The starting design is an antibody Fv set against a bacterial citrate lyase acyl carrier protein. Its heavy chain lies along the target's strands and reaches a neighbouring helix, while its light chain covers the start of that helix and the loop leading into it.

Target sequence: MKIQKKAHAGTLESGDVLVTVMPSDTLTIEIQSPVVRQFGDAIERSARDVLDAMNIRQGAIHLDDQGALDCTLRARLHTAISRALMEEDDTADPSGKDGNTVVMTE

Starting design: VH: EVQLQQSGPELVKPGASVKMSCKASGYTFTDYSMNWVKQSHGKSLEWIGRILPSAGDTFYNQKFKGKATLTVDKSSRTAHMELRSLTSADSALYFCVRPGSSYNKYFAYWGQGTTVTVSS VL: DILLTQSPAILSVSPGERVSFSCRASQSIYDNLHWYQQRTNGSPRLVIKYADDLESGIPSRFSGSGSGTDFTLSINSVESEDIADYYCQQSLTFPLTFGGGTKLEIK

The predicted pose of the binder on its target:
Amino acid sequence: MKIQKKAHAGTLESGDVLVTVMPSDTLTIEIQSPVVRQFGDAIERSARDVLDAMNIRQGAIHLDDQGALDCTLRARLHTAISRALMEEDDTADPSGKDGNTVVMTE
Amino acid sequence: EVQLQQSGPELVKPGASVKMSCKASGYTFTDYSMNWVKQSHGKSLEWIGRILPSAGDTFYNQKFKGKATLTVDKSSRTAHMELRSLTSADSALYFCVRPGSSYNKYFAYWGQGTTVTVSS
Amino acid sequence: DILLTQSPAILSVSPGERVSFSCRASQSIYDNLHWYQQRTNGSPRLVIKYADDLESGIPSRFSGSGSGTDFTLSINSVESEDIADYYCQQSLTFPLTFGGGTKLEIK
């Protein structure tokens, strides 16, 4: 499967992660986190585990982590992917690029 | 082996636009963001923004929103930056830069820079 | 935005002396601080990553220290090839920001 549209889940609040997923011909992950020196590999591995479990082979993923627990990261990524696989009304939020801050209402 | 080769110097008039290029080699272009940095006449460095070549997704420093536009051509492994509505304040040296990894945001590789001179 | 303040603007030392460059962040950036060297007519070159991690190929006379808001780059015995401008950069959050630079001169 592949990401068909841009979608988001999570927030920039402390203890959360804002996940953005986007269509792409390749599978790439970008991570922003205060703990990347210590945990960058672990965060990337957790994200890849979710992508593998959902059979996602193509897409671009941005993780903006504010100290999320592993379970929170996995849940937000799963939700963002599920939203991006929907065929119905476009839920993409153009405000995702304004002010360099993205907040999902769901 | 990683190389970022930038286009040559530009002399342009106020109000015009300029588009510069950064050709990448020695690595998988879609695995890393491409970032752009402005250096004003040997002064401090300013991060302009970054593009994810895989998706074309951009994130701009607010100071440069409306001024700079970042794009990529994946087939030629080339990143572009366009500066619009040029003024003398845009006269600077512009670098393309690649981070250390998907999460290491130190700038491991720098292009040689493109000089933009805005002159009437 | 996270402001990085470098001081002093100019350091003037004799060959063989120890020199230290200061970078102060407007808020804690933990260890997300990196140092660059830029020689005249050159591109910046990564020297130290994550406050204290020496980049491969950089001479061992360079070292870094600090965390939180106060960071130091040191050269324990300055050589003539070290004449350059030095910049700090934070990677904690977008926008990524740089300090104003410190020029190293040899007397």

Residues are numbered sequentially along each chain, not by an antibody numbering scheme. All structures and shifts in binding described here are computed, and no experiment has checked them.

Heavy-chain Arg50 forms a salt bridge with target Glu30, heavy-chain Ser102 pairs backbone to backbone with target Ile31, and heavy-chain Tyr103 rests against target Ile31, Val36, Gly40 and Asp41. The light-chain loops gather around target Gln32, Pro34 and Arg37.

The first design makes light-chain D31E in CDR-L1 and D53E in CDR-L2. Asp31 forms a salt bridge with target Arg37 and a hydrogen bond with target Gln38, while Asp53 only grazes Arg37. The design ranks higher than the start and becomes the current lead. Glu31 now packs against Arg37 and keeps the bond to Gln38, and Glu53 makes a salt bridge with Arg37. Glutamate's extra methylene plausibly brings the charge at position 53 within reach, though the two mutations share the credit.

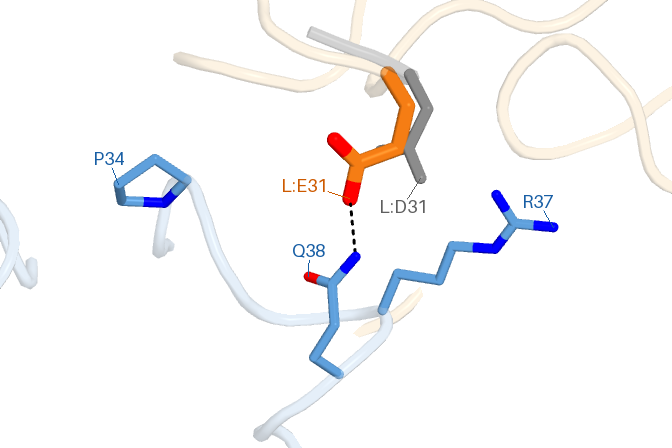
Light-chain D31E beside target Pro34, Arg37 and Gln38, with the old side chain gray, the new one orange and the target's residues blue. Each close-up shows one of several predicted models, with close polar atoms joined by dashes; a bond that most other predictions lack is treated as absent in the text.

Light-chain L96K changes a CDR-L3 leucine that has no lasting contact with the target. It ranks higher, and Lys96 is carried forward. The lysine hydrogen-bonds to target Gln32, probably because its long side chain offers a donor that leucine lacks. Elsewhere, heavy-chain Ser102 gains a hydrogen bond to target Glu44, and heavy-chain Lys105 trades its packing on target Glu30 and its bond to the Ile31 backbone for a salt bridge with Glu30.

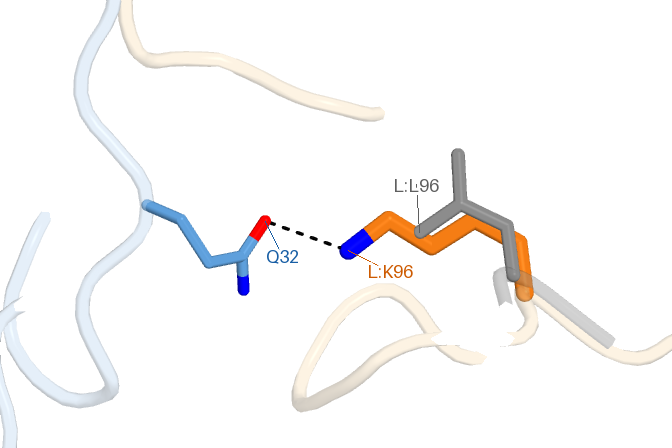
Light-chain L96K with target Gln32.

Next, heavy-chain F107L is combined with light-chain E31D. Phe107, in CDR-H3, makes no regular target contact, and Glu31 touches target Arg37 and Gln38. The pair ranks far lower than the current lead. Asp31 recovers its salt bridge and Leu107 stays clear of the target, but light-chain Lys96 and Phe94 lose target Gln32, and heavy-chain Ser102 loses target Glu44. Phe107 may brace the loops from within, although its effect cannot be separated from the return to aspartate.

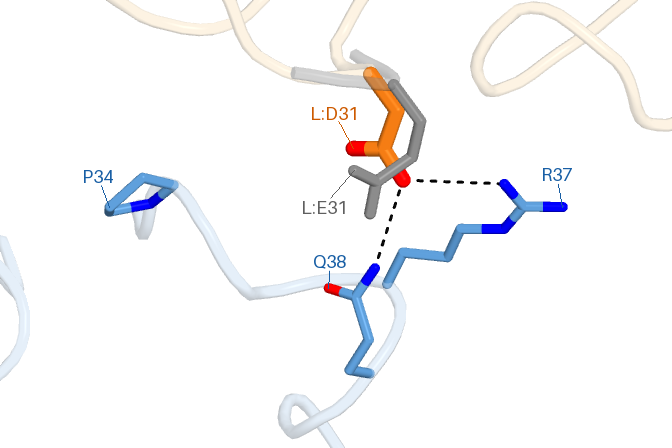
Light-chain E31D with target Pro34, Arg37 and Gln38.

Light-chain T93Q lengthens a CDR-L3 residue that just brushes target Gln32. The ranking stays about level, so the mutation is not kept. Gln93 also only brushes Gln32, suggesting that extra reach finds no useful partner here.

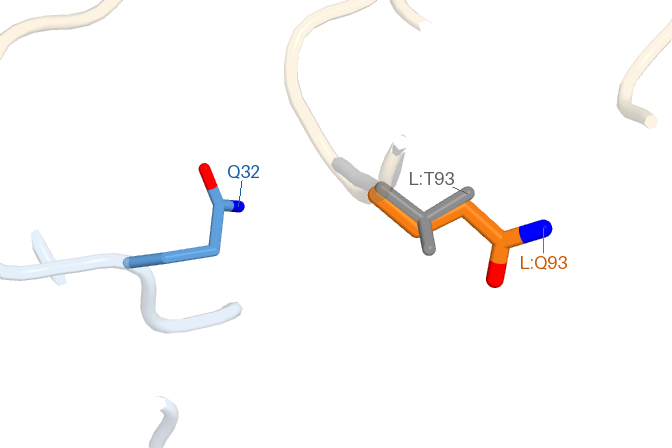
Light-chain T93Q with target Gln32.

Two prolines are then replaced, by heavy-chain P99Y in CDR-H3 and light-chain P95L in CDR-L3. Neither has a persistent contact with the target. This design ranks far higher and takes over as the current lead, with both mutations. Tyr99 only skims target Glu30 and Leu95 has no steady contact, so their own contacts do not explain the gain. However, heavy-chain Ser33 now hydrogen-bonds to Glu30, heavy-chain Lys105 regains the target Ile31 backbone, and light-chain Phe94 moves from target Gln32 to His62. Proline restricts the backbone, so replacing one or both may let the loops settle more favorably.

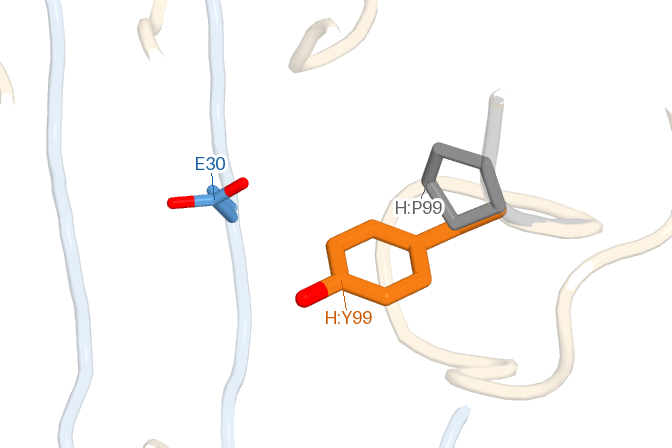
Heavy-chain P99Y with target Glu30.

Heavy-chain S54N alters a CDR-H2 serine that hydrogen-bonds to target Ser24 through its backbone, and both bonds to and packs against target Thr28. The result ranks lower, and serine stays. Asn54 hydrogen-bonds to both residues, but gives up the backbone bond and packs on Ser24 instead of Thr28. The larger side chain may keep the loop from sitting as closely.

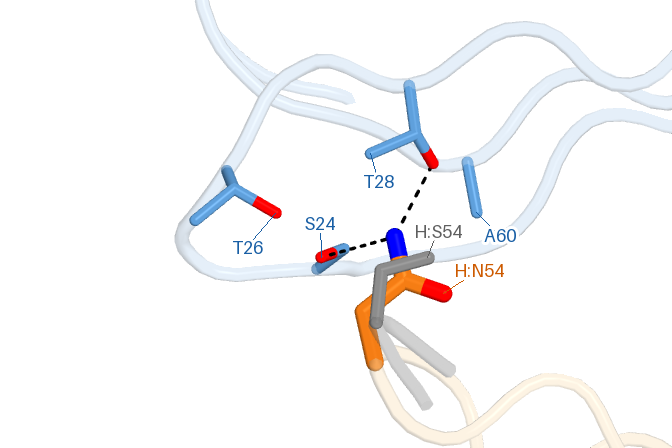
Heavy-chain S54N among target Ser24, Thr26, Thr28 and Ala60.

In CDR-H1, heavy-chain T30Q replaces a threonine in light contact with target Thr26 and Thr28. It ranks about the same and is set aside. Gln30 packs against Thr26, while heavy-chain Lys105 loses its salt bridge with target Glu30. The changes may cancel, or both may matter little.

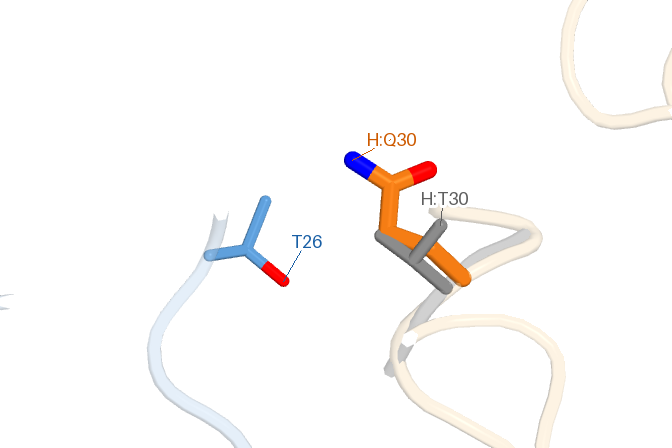
Heavy-chain T30Q with target Thr26.

Another design joins light-chain Y50G and K96P. Tyr50, in CDR-L2, lies against target Val36 and Arg37 and bonds to Arg37 through its backbone, while Lys96 bonds to target Gln32. Together they rank far lower. Gly50 retains only the backbone bond, and Pro96 has no stable contact. Heavy-chain Lys105 also lets go of target Glu30 and Ile31, and light-chain Phe94 leaves His62, despite new heavy-chain contacts with target Ser24 and Asp25. Removing the ring or the lysine could each account for the drop.

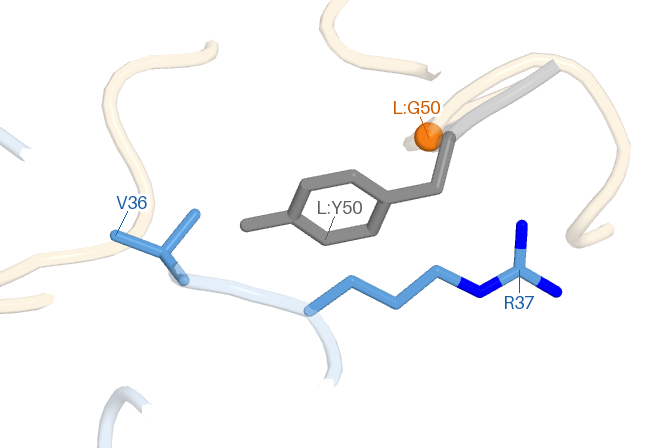
Light-chain Y50G with target Val36 and Arg37.

Heavy-chain S54F and light-chain Y50A change the serine beside target Ser24 and Thr28 and the tyrosine covering target Val36 and Arg37. The design ranks far lower, and the current lead stands. No reliable pose emerges, so new contacts cannot be read. Phenylalanine may crowd the serine's site, and alanine may leave the helix poorly covered.

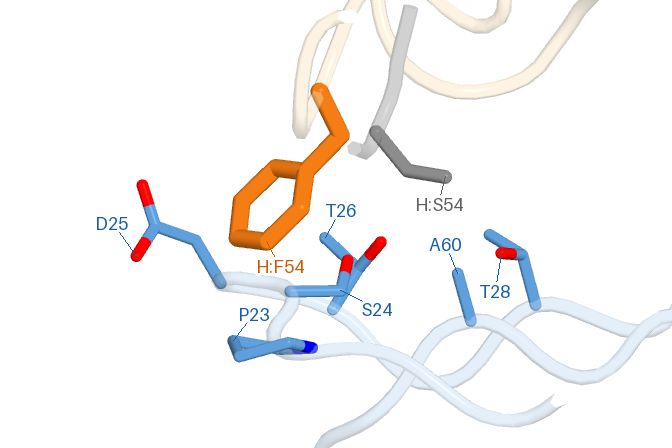
Heavy-chain S54F with target Pro23, Ser24, Asp25, Thr26, Thr28 and Ala60.

Heavy-chain S54G removes the side chain that meets target Thr28, and is paired with light-chain D52S, which changes an aspartate salt-bridged to target Arg37. The ranking hardly moves, and neither is adopted. Gly54 keeps the backbone bond to target Ser24 and adds one to the Asp25 backbone, while heavy-chain Ala55 closes in on Ser24 and heavy-chain Thr30 on Thr26. Ser52 barely reaches Arg37, heavy-chain Ser33 and Lys105 lose target Glu30, and Lys105 also loses Ile31. A closer approach by CDR-H2 may offset these losses.

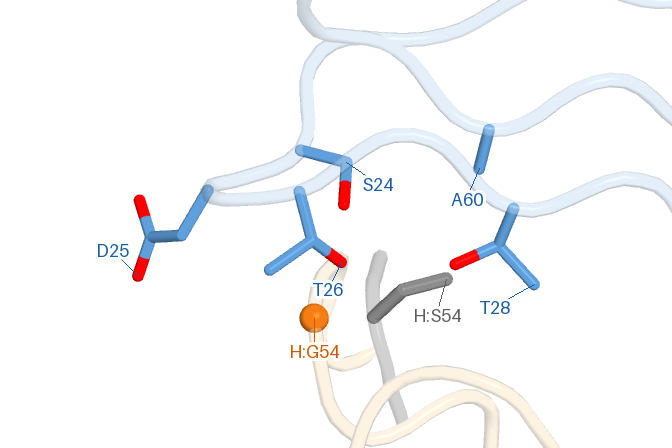
Heavy-chain S54G with target Ser24, Asp25, Thr26, Thr28 and Ala60.

Within CDR-H3, heavy-chain Y99G and S102N are tried together. Tyr99 skims target Glu30, and Ser102 bonds to the target Ile31 backbone and to Glu44. This combination ranks far lower. Its pose is too uncertain to assign contacts. Glycine may loosen a loop that the tyrosine supports, but a contribution from the asparagine cannot be excluded.

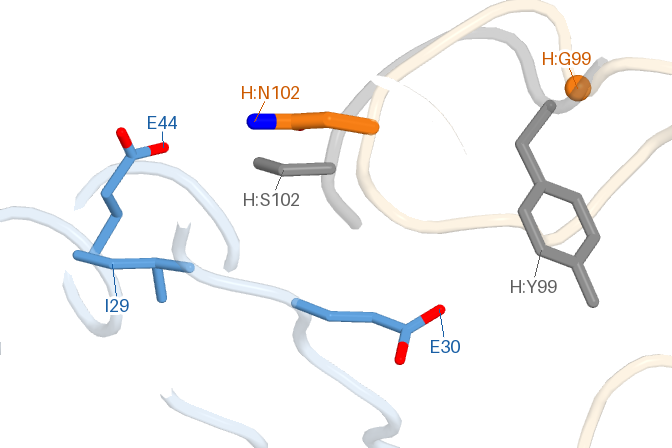
Heavy-chain S102N and Y99G with target Ile29, Glu30 and Glu44.

Heavy-chain D31N and S102D follow. Asp31, in CDR-H1, lightly touches target Leu27 and Thr28, and Ser102 holds target Ile31 and Glu44. The design ranks roughly level with the current lead, which is retained. Asn31 grazes Thr28, and Asp102 preserves the backbone pairing with Ile31 but puts a negative charge close to Glu44. Heavy-chain Lys105 loses its salt bridge as well. The contacts do not explain why this costs so little, though the backbone pairing may matter more than the side chain at position 102.

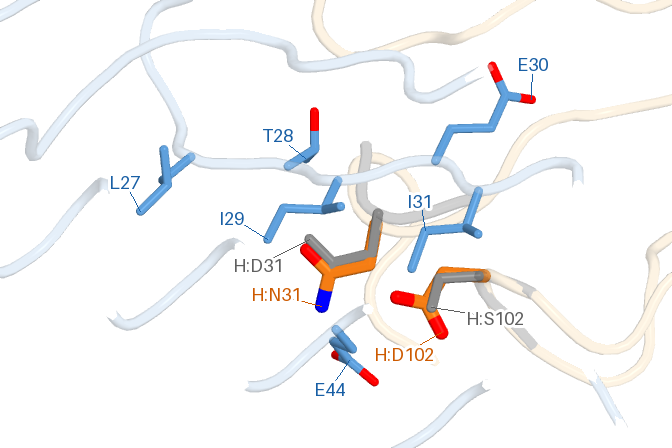
Heavy-chain S102D and D31N with target Leu27, Thr28, Ile29, Glu30, Ile31 and Glu44.

Heavy-chain S54T adds a methyl group to the serine that contacts target Ser24 and Thr28. It ranks lower. Thr54 hydrogen-bonds to target Ser24 and Thr26 and still packs on Thr28, but the backbone bond to Ser24 and the hydrogen bond to Thr28 disappear, as does the bond from heavy-chain Ser102 to target Glu44. Every design with a residue larger than serine here ranks lower, whereas the glycine design holds level, which suggests limited room.

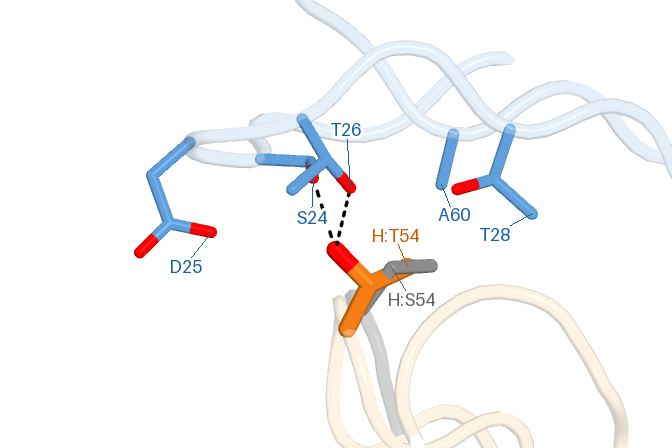
Heavy-chain S54T with target Ser24, Asp25, Thr26, Thr28 and Ala60.

Heavy-chain S33L comes with light-chain Y50F. Ser33, in CDR-H1, hydrogen-bonds to target Glu30, and Tyr50 covers target Val36 and Arg37. The pair ranks lower than the current lead. Phe50 keeps the tyrosine's contacts, whereas Leu33 only packs against Glu30. Heavy-chain Arg50 loses its salt bridge with that glutamate, and heavy-chain Ser102 shifts from target Glu44 to Glu30. A greasy side chain crowding the carboxylate is the likelier cause, though it is not tested alone.

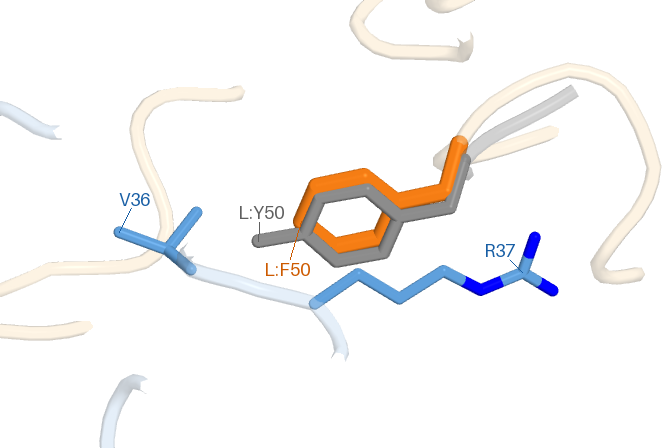
Light-chain Y50F with target Val36 and Arg37.

Heavy-chain S33K puts a positive charge in place of the serine bonded to target Glu30. It ranks far lower. Lys33 packs against Glu30 without forming a salt bridge. Heavy-chain Ser54 loses its hydrogen bond to target Thr28 and heavy-chain Ser102 its bond to Glu44, while new bonds form to target Ser24, Asp25 and Ile29. As with leucine, bulk probably disturbs the site, and heavy-chain Arg50 and Lys105 already supply positive charge there.

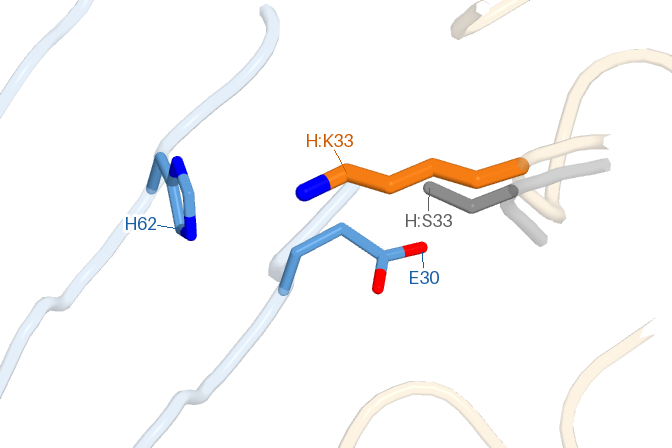
Heavy-chain S33K with target Glu30 and His62.

The best design overall carries heavy-chain P99Y and light-chain D31E, D53E, P95L and L96K. It ranks far higher than the start, and its interface is predicted with confidence.

Final design: VH: EVQLQQSGPELVKPGASVKMSCKASGYTFTDYSMNWVKQSHGKSLEWIGRILPSAGDTFYNQKFKGKATLTVDKSSRTAHMELRSLTSADSALYFCVRYGSSYNKYFAYWGQGTTVTVSS VL: DILLTQSPAILSVSPGERVSFSCRASQSIYENLHWYQQRTNGSPRLVIKYADELESGIPSRFSGSGSGTDFTLSINSVESEDIADYYCQQSLTFLKTFGGGTKLEIK

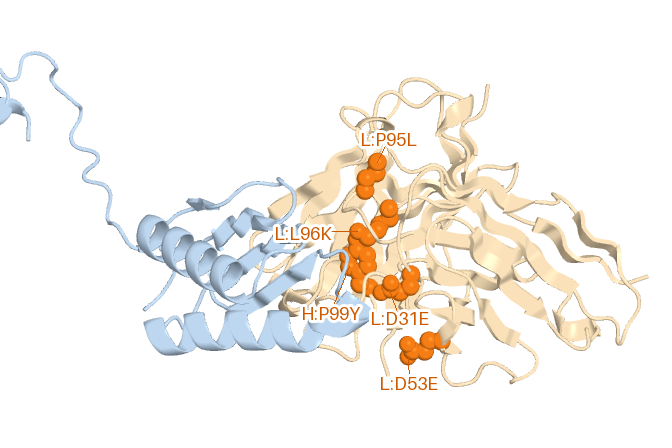
The whole final complex, with the target pale blue, the binder pale orange and side chains that differ from the start as orange spheres.

The predictions favor a binder that meets target Glu30 with a small hydrogen-bonding residue at heavy-chain 33, alongside heavy-chain Arg50 and Lys105. Target Gln32 suits a long donor at light-chain 96, and target Arg37 suits acidic partners, with glutamates at light-chain 31 and 53 favored as a pair. Aromatic rings at light-chain 50 and heavy-chain 103 cover the helix, while heavy-chain 102 pairs with the target Ile31 backbone. Behind these contacts, the favored loops keep heavy-chain Phe107 and combine heavy-chain Tyr99 with light-chain Leu95.

The clearest things to avoid are bulk at heavy-chain 33 and anything larger than serine at heavy-chain 54. Shrinking light-chain Tyr50 or heavy-chain Tyr99 or Phe107 also looks risky for predicted binding, though each is tested only alongside another mutation.